Q: What is the target, and where does the binder sit?

A: It is a bacterial four-helix bundle protein. A nanobody covers a site formed by its N-terminus, its first helix and a later helix. All effects on binding described here come from predicted structures, not from experiments.

Q: These are the sequences, each numbered consecutively rather than by an antibody scheme.

Target: MFIAYEIAKELIVSLRPIVPAIKRHDADLADQLRRAAQSVLLNLGEGKKFANGNRRKHYEIAQGSANEVKAALDAAEAWGWLEVRGAEWALVDRLLAVLWKLTHAPSIQQLAPRKRP

Starting nanobody: QVQLQESGGGLVQAGGSLRLSCAASGNTFNIFLTGWYRQAPGKERELVASITRSGSTNYADSVKGRFTISRDNAKNTVYLQMNSLKPEDTAVYYCAALSVQDITGDDDYPKGFTYWGQGTQVTVSS

Round 1 changes the nanobody's serine 54 to asparagine, serine 56 to glutamine and threonine 104 to tyrosine. What happens?

A: In CDR2, Ser54 hydrogen-bonds to target Glu10, and Ser56 to target Glu6 and Lys9; Thr104 in CDR3 has no lasting contact. Predicted binding is much weaker, with no reliable placement. Longer side chains may spoil the serines' close-range bonds.

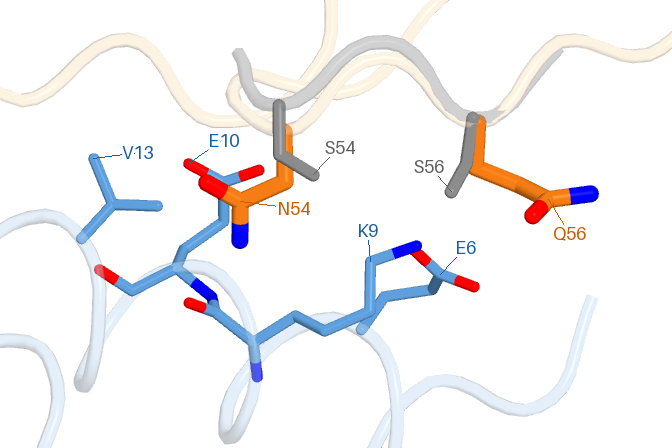
Serine 54 to asparagine and serine 56 to glutamine, overlaid on the earlier pose near Glu6, Lys9 and Glu10, with old side chains gray, new ones orange and target residues blue. In every panel, a dashed line is a polar contact in that particular model; the text counts only contacts that most of the models share.

Q: Round 2 takes phenylalanine 29 to tyrosine, threonine 104 to serine, aspartate 107 to glutamate and proline 110 to phenylalanine?

A: Asp107 bonds backbone to backbone with target Ile3. Phe29 in CDR1 grazes target Ala87, Pro110 grazes Met1 and Ile3, and Thr104 is free. The variant ranks lower. Glu107 lies against target Leu102 instead, and losing the backbone bond may be the cost.

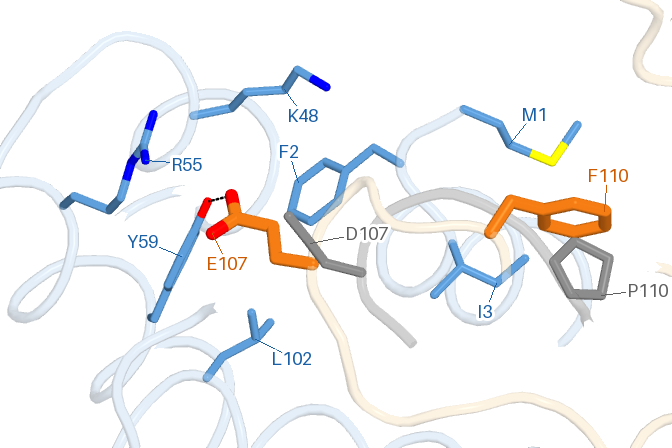
Aspartate 107 to glutamate and proline 110 to phenylalanine, with target Met1, Ile3 and Leu102.

Q: And round 3, phenylalanine 32 to tyrosine?

A: This CDR1 ring rests on target Glu6, Ile7 and Glu10. The modelled interaction gets far weaker, and the pose becomes uncertain. The added hydroxyl probably finds neither room nor a partner.

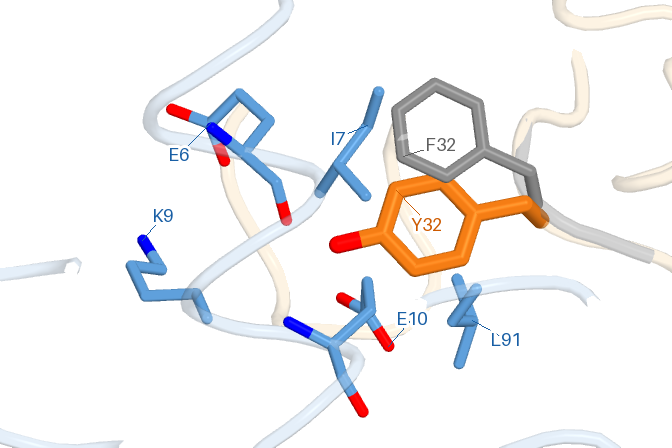
Phenylalanine 32 to tyrosine, overlaid on the earlier pose near target Glu6, Ile7 and Glu10.

Q: What about threonine 104 to proline in round 4?

A: Thr104 has no regular partner. The change is predicted to stabilize the complex and enters the working design. Pro104 only brushes target Arg94 and Val98, but Asp107 now packs against target Leu102, and Pro110 against Ile3. Proline may stiffen CDR3 in a useful shape.

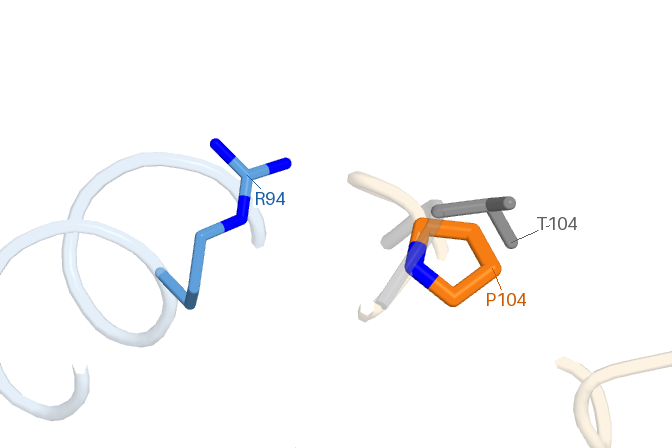
Threonine 104 to proline, with target Arg94.

Q: Round 5 has asparagine 30 to glycine, threonine 52 to arginine, serine 54 to glycine and serine 56 to threonine?

A: Asn30 skims target Ala87; the other three hydrogen-bond to target Glu6, Lys9 or Glu10. The variant ranks far lower and has no dependable pose. Arginine could pair with glutamate, but its bulk and the loss of two hydroxyls may dismantle the network.

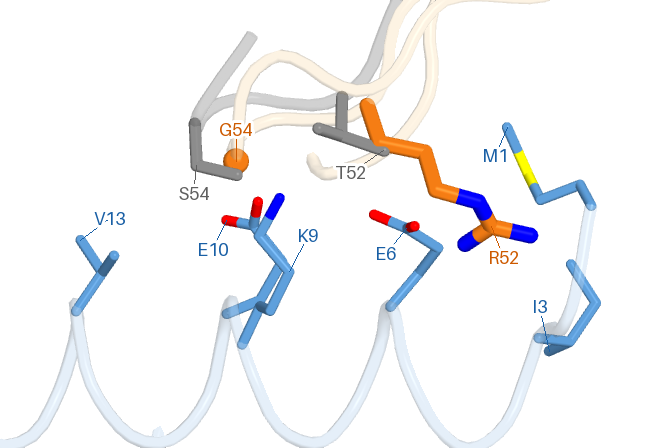
Threonine 52 to arginine and serine 54 to glycine, overlaid on the earlier pose near target Glu6 and Glu10.

Q: Round 6 brings serine 54 to aspartate, isoleucine 103 to phenylalanine and aspartate 106 to tyrosine?

A: Ser54 bonds to target Glu10. Ile103 lies against target Ile7 and Arg94, with a backbone bond to the latter, while Asp106 grazes Ile3, Val98 and Lys101. These changes are predicted to diminish binding sharply, leaving the placement unclear. Asp54 would face a like charge, and Phe103 may be too large.

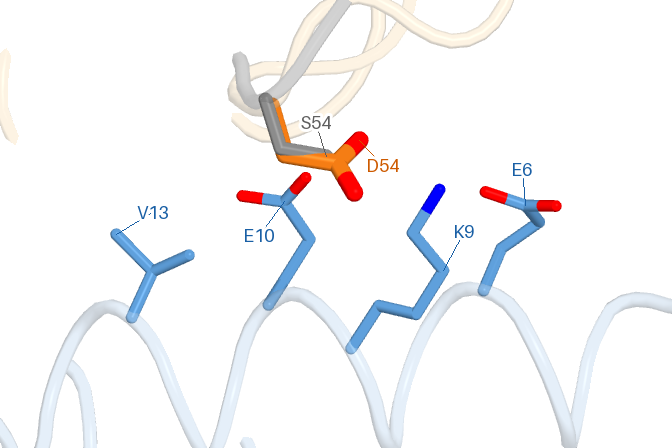
Serine 54 to aspartate, overlaid on the earlier pose near target Lys9 and Glu10.

Q: How does round 7 fare, with asparagine 30 to serine, valine 100 to isoleucine and glycine 105 to leucine?

A: Asn30 skims target Ala87, Val100 sits on Ala90 and Leu91, and Gly105 lightly meets Arg94, Ala97, Val98 and Lys101. Predicted binding is stronger, and all three carry forward. Ile100 keeps the same partners, Leu105 settles on target Arg94 and Ala97, and Phe32 and Ile103 gain packing with target Ile3, though Asp107 leaves Leu102. More nonpolar coverage plausibly helps.

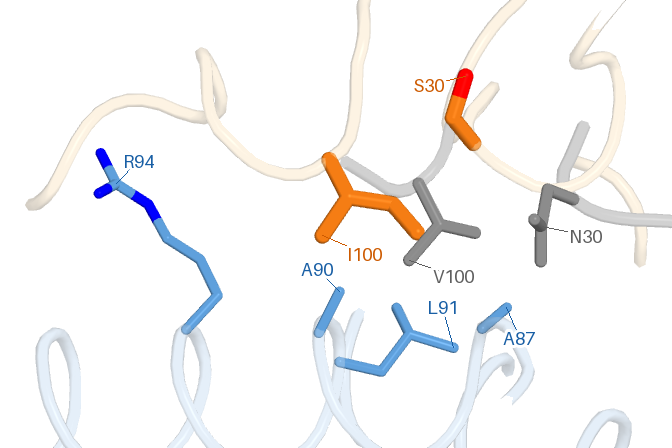
Valine 100 to isoleucine and asparagine 30 to serine, with target Ala87, Ala90 and Leu91.

Q: Round 8 is isoleucine 103 to tyrosine?

A: Ile103 nestles among target Ile3, Ile7 and Arg94. Tyrosine is predicted to destabilize the complex severely, and no trustworthy pose emerges. The spot seems shaped for isoleucine rather than a long ring with a polar tip.

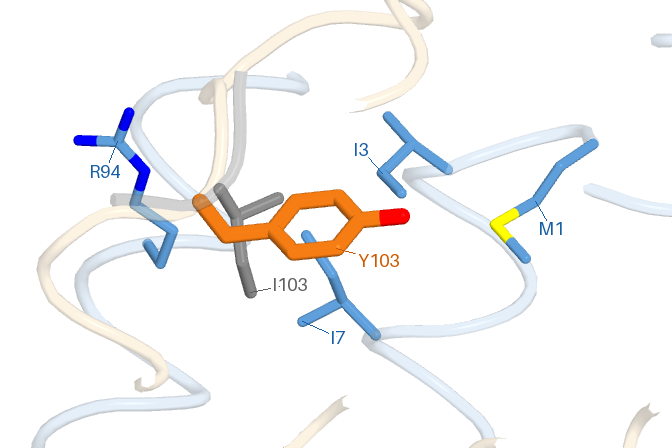
Isoleucine 103 to tyrosine, overlaid on the earlier pose near target Ile3, Ile7 and Arg94.

Q: And serine 30 to asparagine in round 9?

A: Ser30 has no lasting contact. The ranking is essentially unchanged, so the working design stays. Asn30 just reaches target Ala90, suggesting a peripheral position.

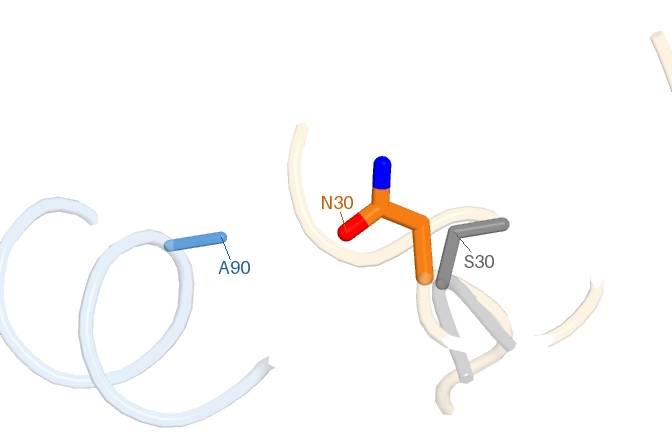
Serine 30 to asparagine, with target Ala90.

Q: Round 10 combines threonine 52 to asparagine, aspartate 102 to glutamate and leucine 105 to tyrosine?

A: Thr52 bonds to and presses against target Glu10, Asp102 grazes Arg94, and Leu105 covers Arg94 and Ala97. The modelled interaction gets weaker. Tyr105 also reaches target Val98 and Lys101, but Asn52 keeps only the hydrogen bond, and Ser56 loses its bonds to target Glu6 and Lys9. The disturbance in CDR2 may outweigh the wider coverage.

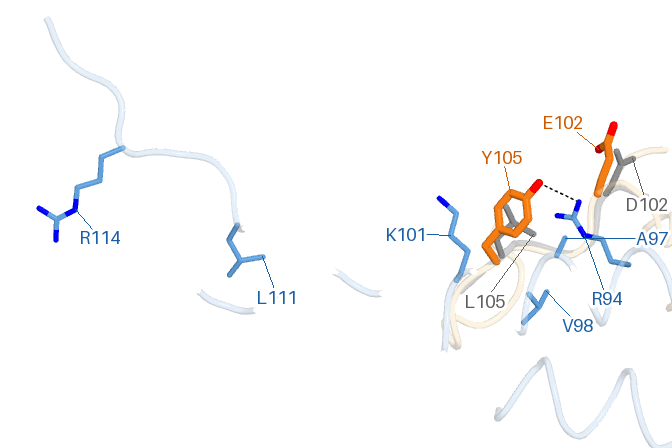
Leucine 105 to tyrosine and aspartate 102 to glutamate, with target Arg94, Ala97, Val98 and Lys101.

Q: In round 11, arginine 53 to asparagine, serine 54 to glutamine and isoleucine 103 to glutamate?

A: Arg53 brushes target Glu10, Ser54 bonds to it, and Ile103 sits among target Ile3, Ile7 and Arg94. Predicted binding is far weaker, with no settled pose. Glutamine may overshoot Glu10, and glutamate would put charge against nonpolar side chains.

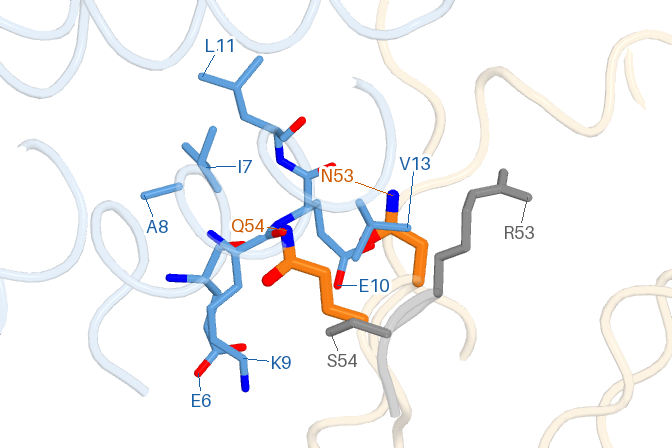
Serine 54 to glutamine and arginine 53 to asparagine, overlaid on the earlier pose near target Glu10.

Q: Round 12 makes isoleucine 103 to valine, proline 104 to leucine and phenylalanine 113 to leucine?

A: Ile103 has those same partners, Pro104 skims target Ile3, Arg94 and Val98, and Phe113 is free. This ranks much lower, and its placement is doubtful. Valine may underfill the spot, or the loop may slacken without proline.

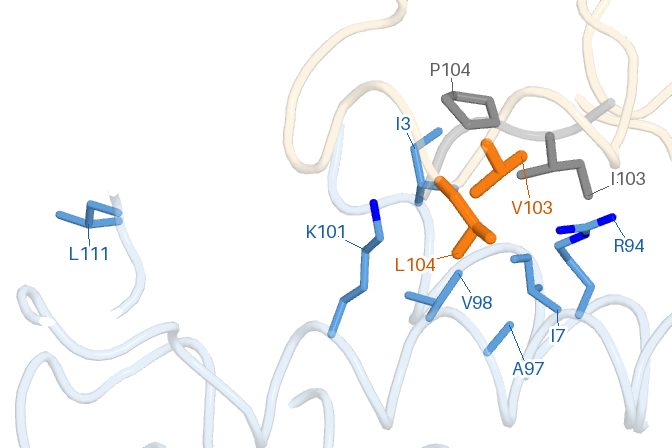
Isoleucine 103 to valine and proline 104 to leucine, with target Ile3, Ile7 and Arg94.

Q: What of round 13: aspartate 106 to valine, aspartate 108 to serine and lysine 111 to methionine?

A: Only Asp106 meets the target, lightly at Ile3. Predicted binding holds about level, and nothing is kept. Val106 makes the same faint contact and the others stay free, which likely explains the tolerance.

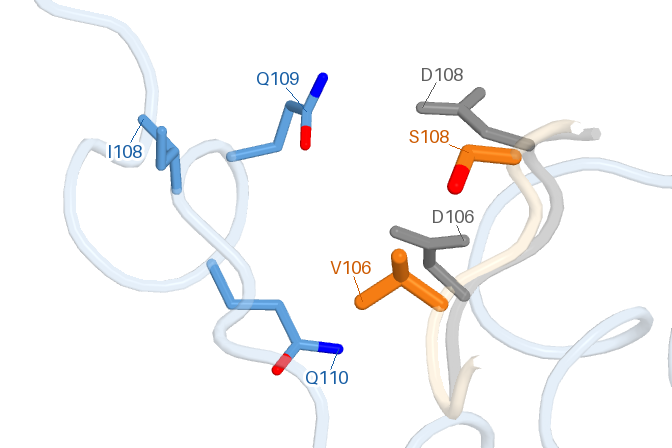
Aspartate 106 to valine and aspartate 108 to serine, with target Ile108, Gln109 and Gln110.

Q: Round 14 has phenylalanine 29 to isoleucine, isoleucine 100 to threonine, glycine 112 to lysine and phenylalanine 113 to tyrosine?

A: Phe29 grazes target Ala87, Ile100 rests on Ala90 and Leu91, and the others are free. The variant ranks about the same and is set aside. Ile29 lies against target Gly86 and Ala87, while Thr100 keeps both partners, perhaps because it too is beta-branched.

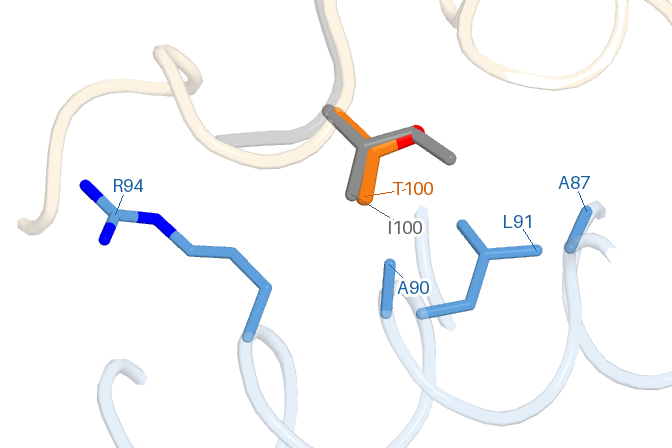
Isoleucine 100 to threonine, with target Ala90 and Leu91.

Q: Round 15 takes phenylalanine 29 to serine, serine 30 to asparagine, arginine 53 to asparagine and phenylalanine 113 to alanine?

A: Phe29 skims target Ala87 and Arg53 skims Glu10; the others have no regular partner. The set is predicted to boost binding and joins the working design. The new residues touch lightly at most, though Ile100 now also packs against target Arg94. The contacts do not really explain the gain.

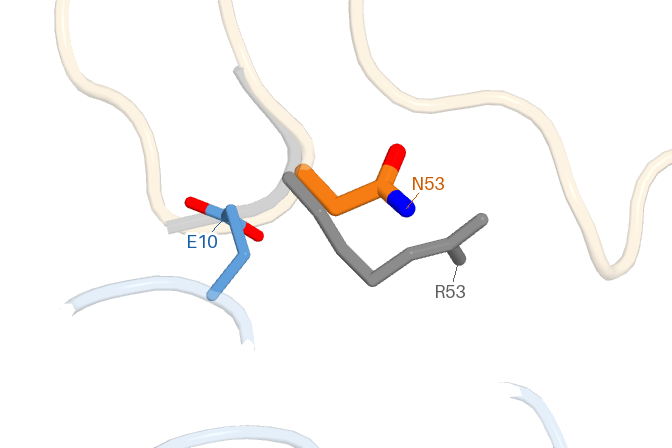
Arginine 53 to asparagine, with target Glu10.

Q: And round 16, glutamine 101 to alanine, proline 110 to valine and glycine 112 to asparagine?

A: Gln101 brushes target Arg94, Pro110 brushes Met1 and Ile3, and Gly112 is free. The modelled interaction gets stronger, so all three are kept. The backbone of Ala101 bonds to target Arg94. Pro104 settles on target Ile3, Asp108 on Phe2, and Asn58 on Met1, which Tyr109 leaves. CDR3 seems to reseat itself, though no single change can take the credit.

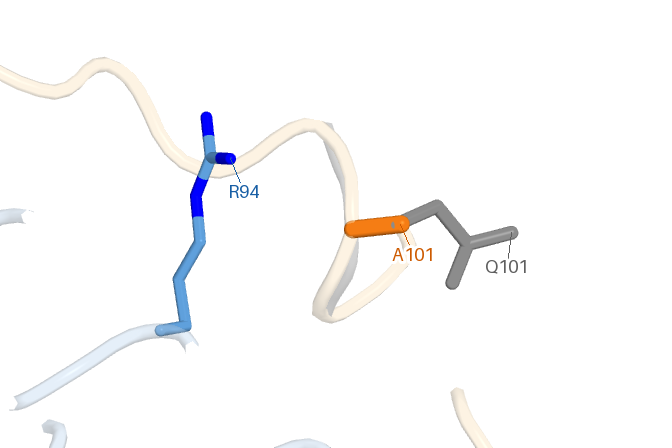
Glutamine 101 to alanine, with target Arg94.

Q: Round 17 brings phenylalanine 32 to arginine, isoleucine 103 to aspartate and proline 104 to isoleucine?

A: Phe32 covers target Glu6, Ile7 and Glu10, Ile103 covers Ile3, Ile7 and Arg94, and Pro104 rests on Ile3. Predicted binding is much weaker, without a credible pose. Although opposite charges lie nearby, burying charged groups against target Ile7 is probably costly.

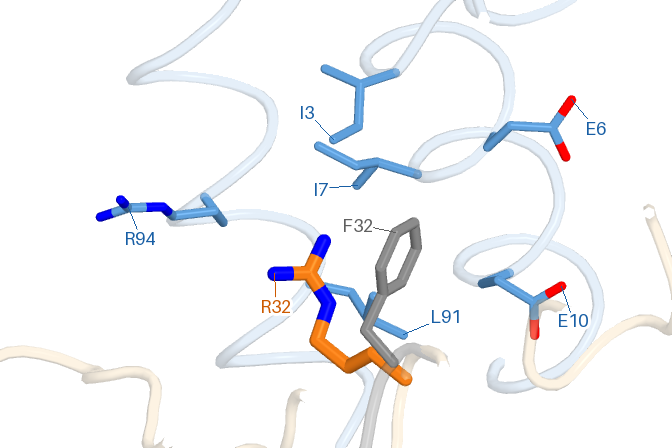
Phenylalanine 32 to arginine, overlaid on the earlier pose near target Glu6, Ile7 and Glu10.

Q: Round 18 has threonine 52 to serine, aspartate 106 to arginine and aspartate 108 to leucine?

A: Thr52 engages target Glu10, and Asp106 is free. Asp108 now lies against target Met1 and Phe2 and bonds to the backbone of Ile3. The variant ranks far lower. Ser52 keeps its contacts, but Arg106 crowds target Lys101, Leu108 loses the hydrogen bond, and Pro104 slips off target Ile3. Charge repulsion and a looser hold on the N-terminus are likely causes.

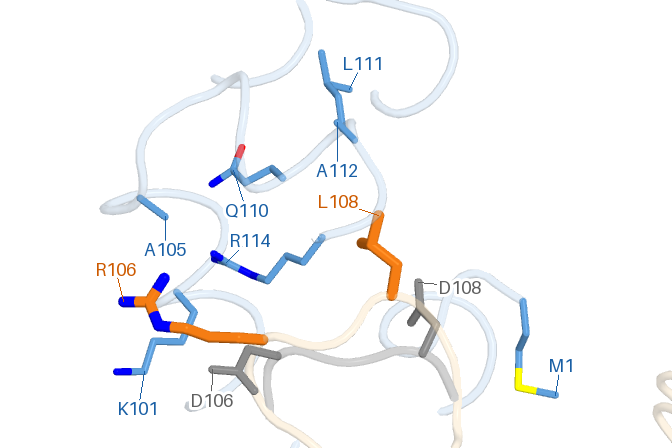
Aspartate 108 to leucine and aspartate 106 to arginine, with target Met1 and Lys101.

Q: Which design is best overall?

A: The working design from round 16, which also carries the changes from rounds 4, 7 and 15. It ranks far higher than the start, with a confidently predicted interface.

Final nanobody: QVQLQESGGGLVQAGGSLRLSCAASGNTSNIFLTGWYRQAPGKERELVASITNSGSTNYADSVKGRFTISRDNAKNTVYLQMNSLKPEDTAVYYCAALSIADIPLDDDYVKNATYWGQGTQVTVSS

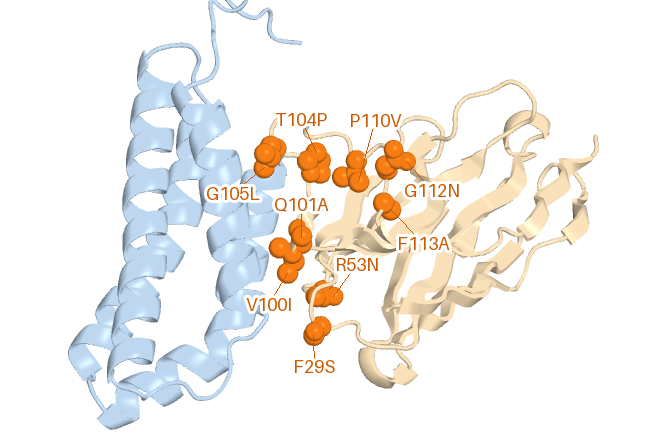
The final complex, with the target pale blue, the nanobody pale orange and side chains differing from the start as orange spheres.

Q: What does this target want from a binder?

A: The predictions favor a snug nonpolar core: the nanobody's Phe32 and Ile103 around target Ile7, flanked by a beta-branched residue at 100 and Leu105 on the later helix. They favor small hydroxyl side chains at 52, 54 and 56 for target Glu6, Lys9 and Glu10. In CDR3, they favor Pro104, backbone bonds from 101 and 103 to target Arg94, and Asp108 holding the target's N-terminus.

They disfavor tyrosine at 32 or 103. With less certainty, since those changes come in groups, they also disfavor charge in that core, replacing Ser54, and a positive residue beside target Lys101.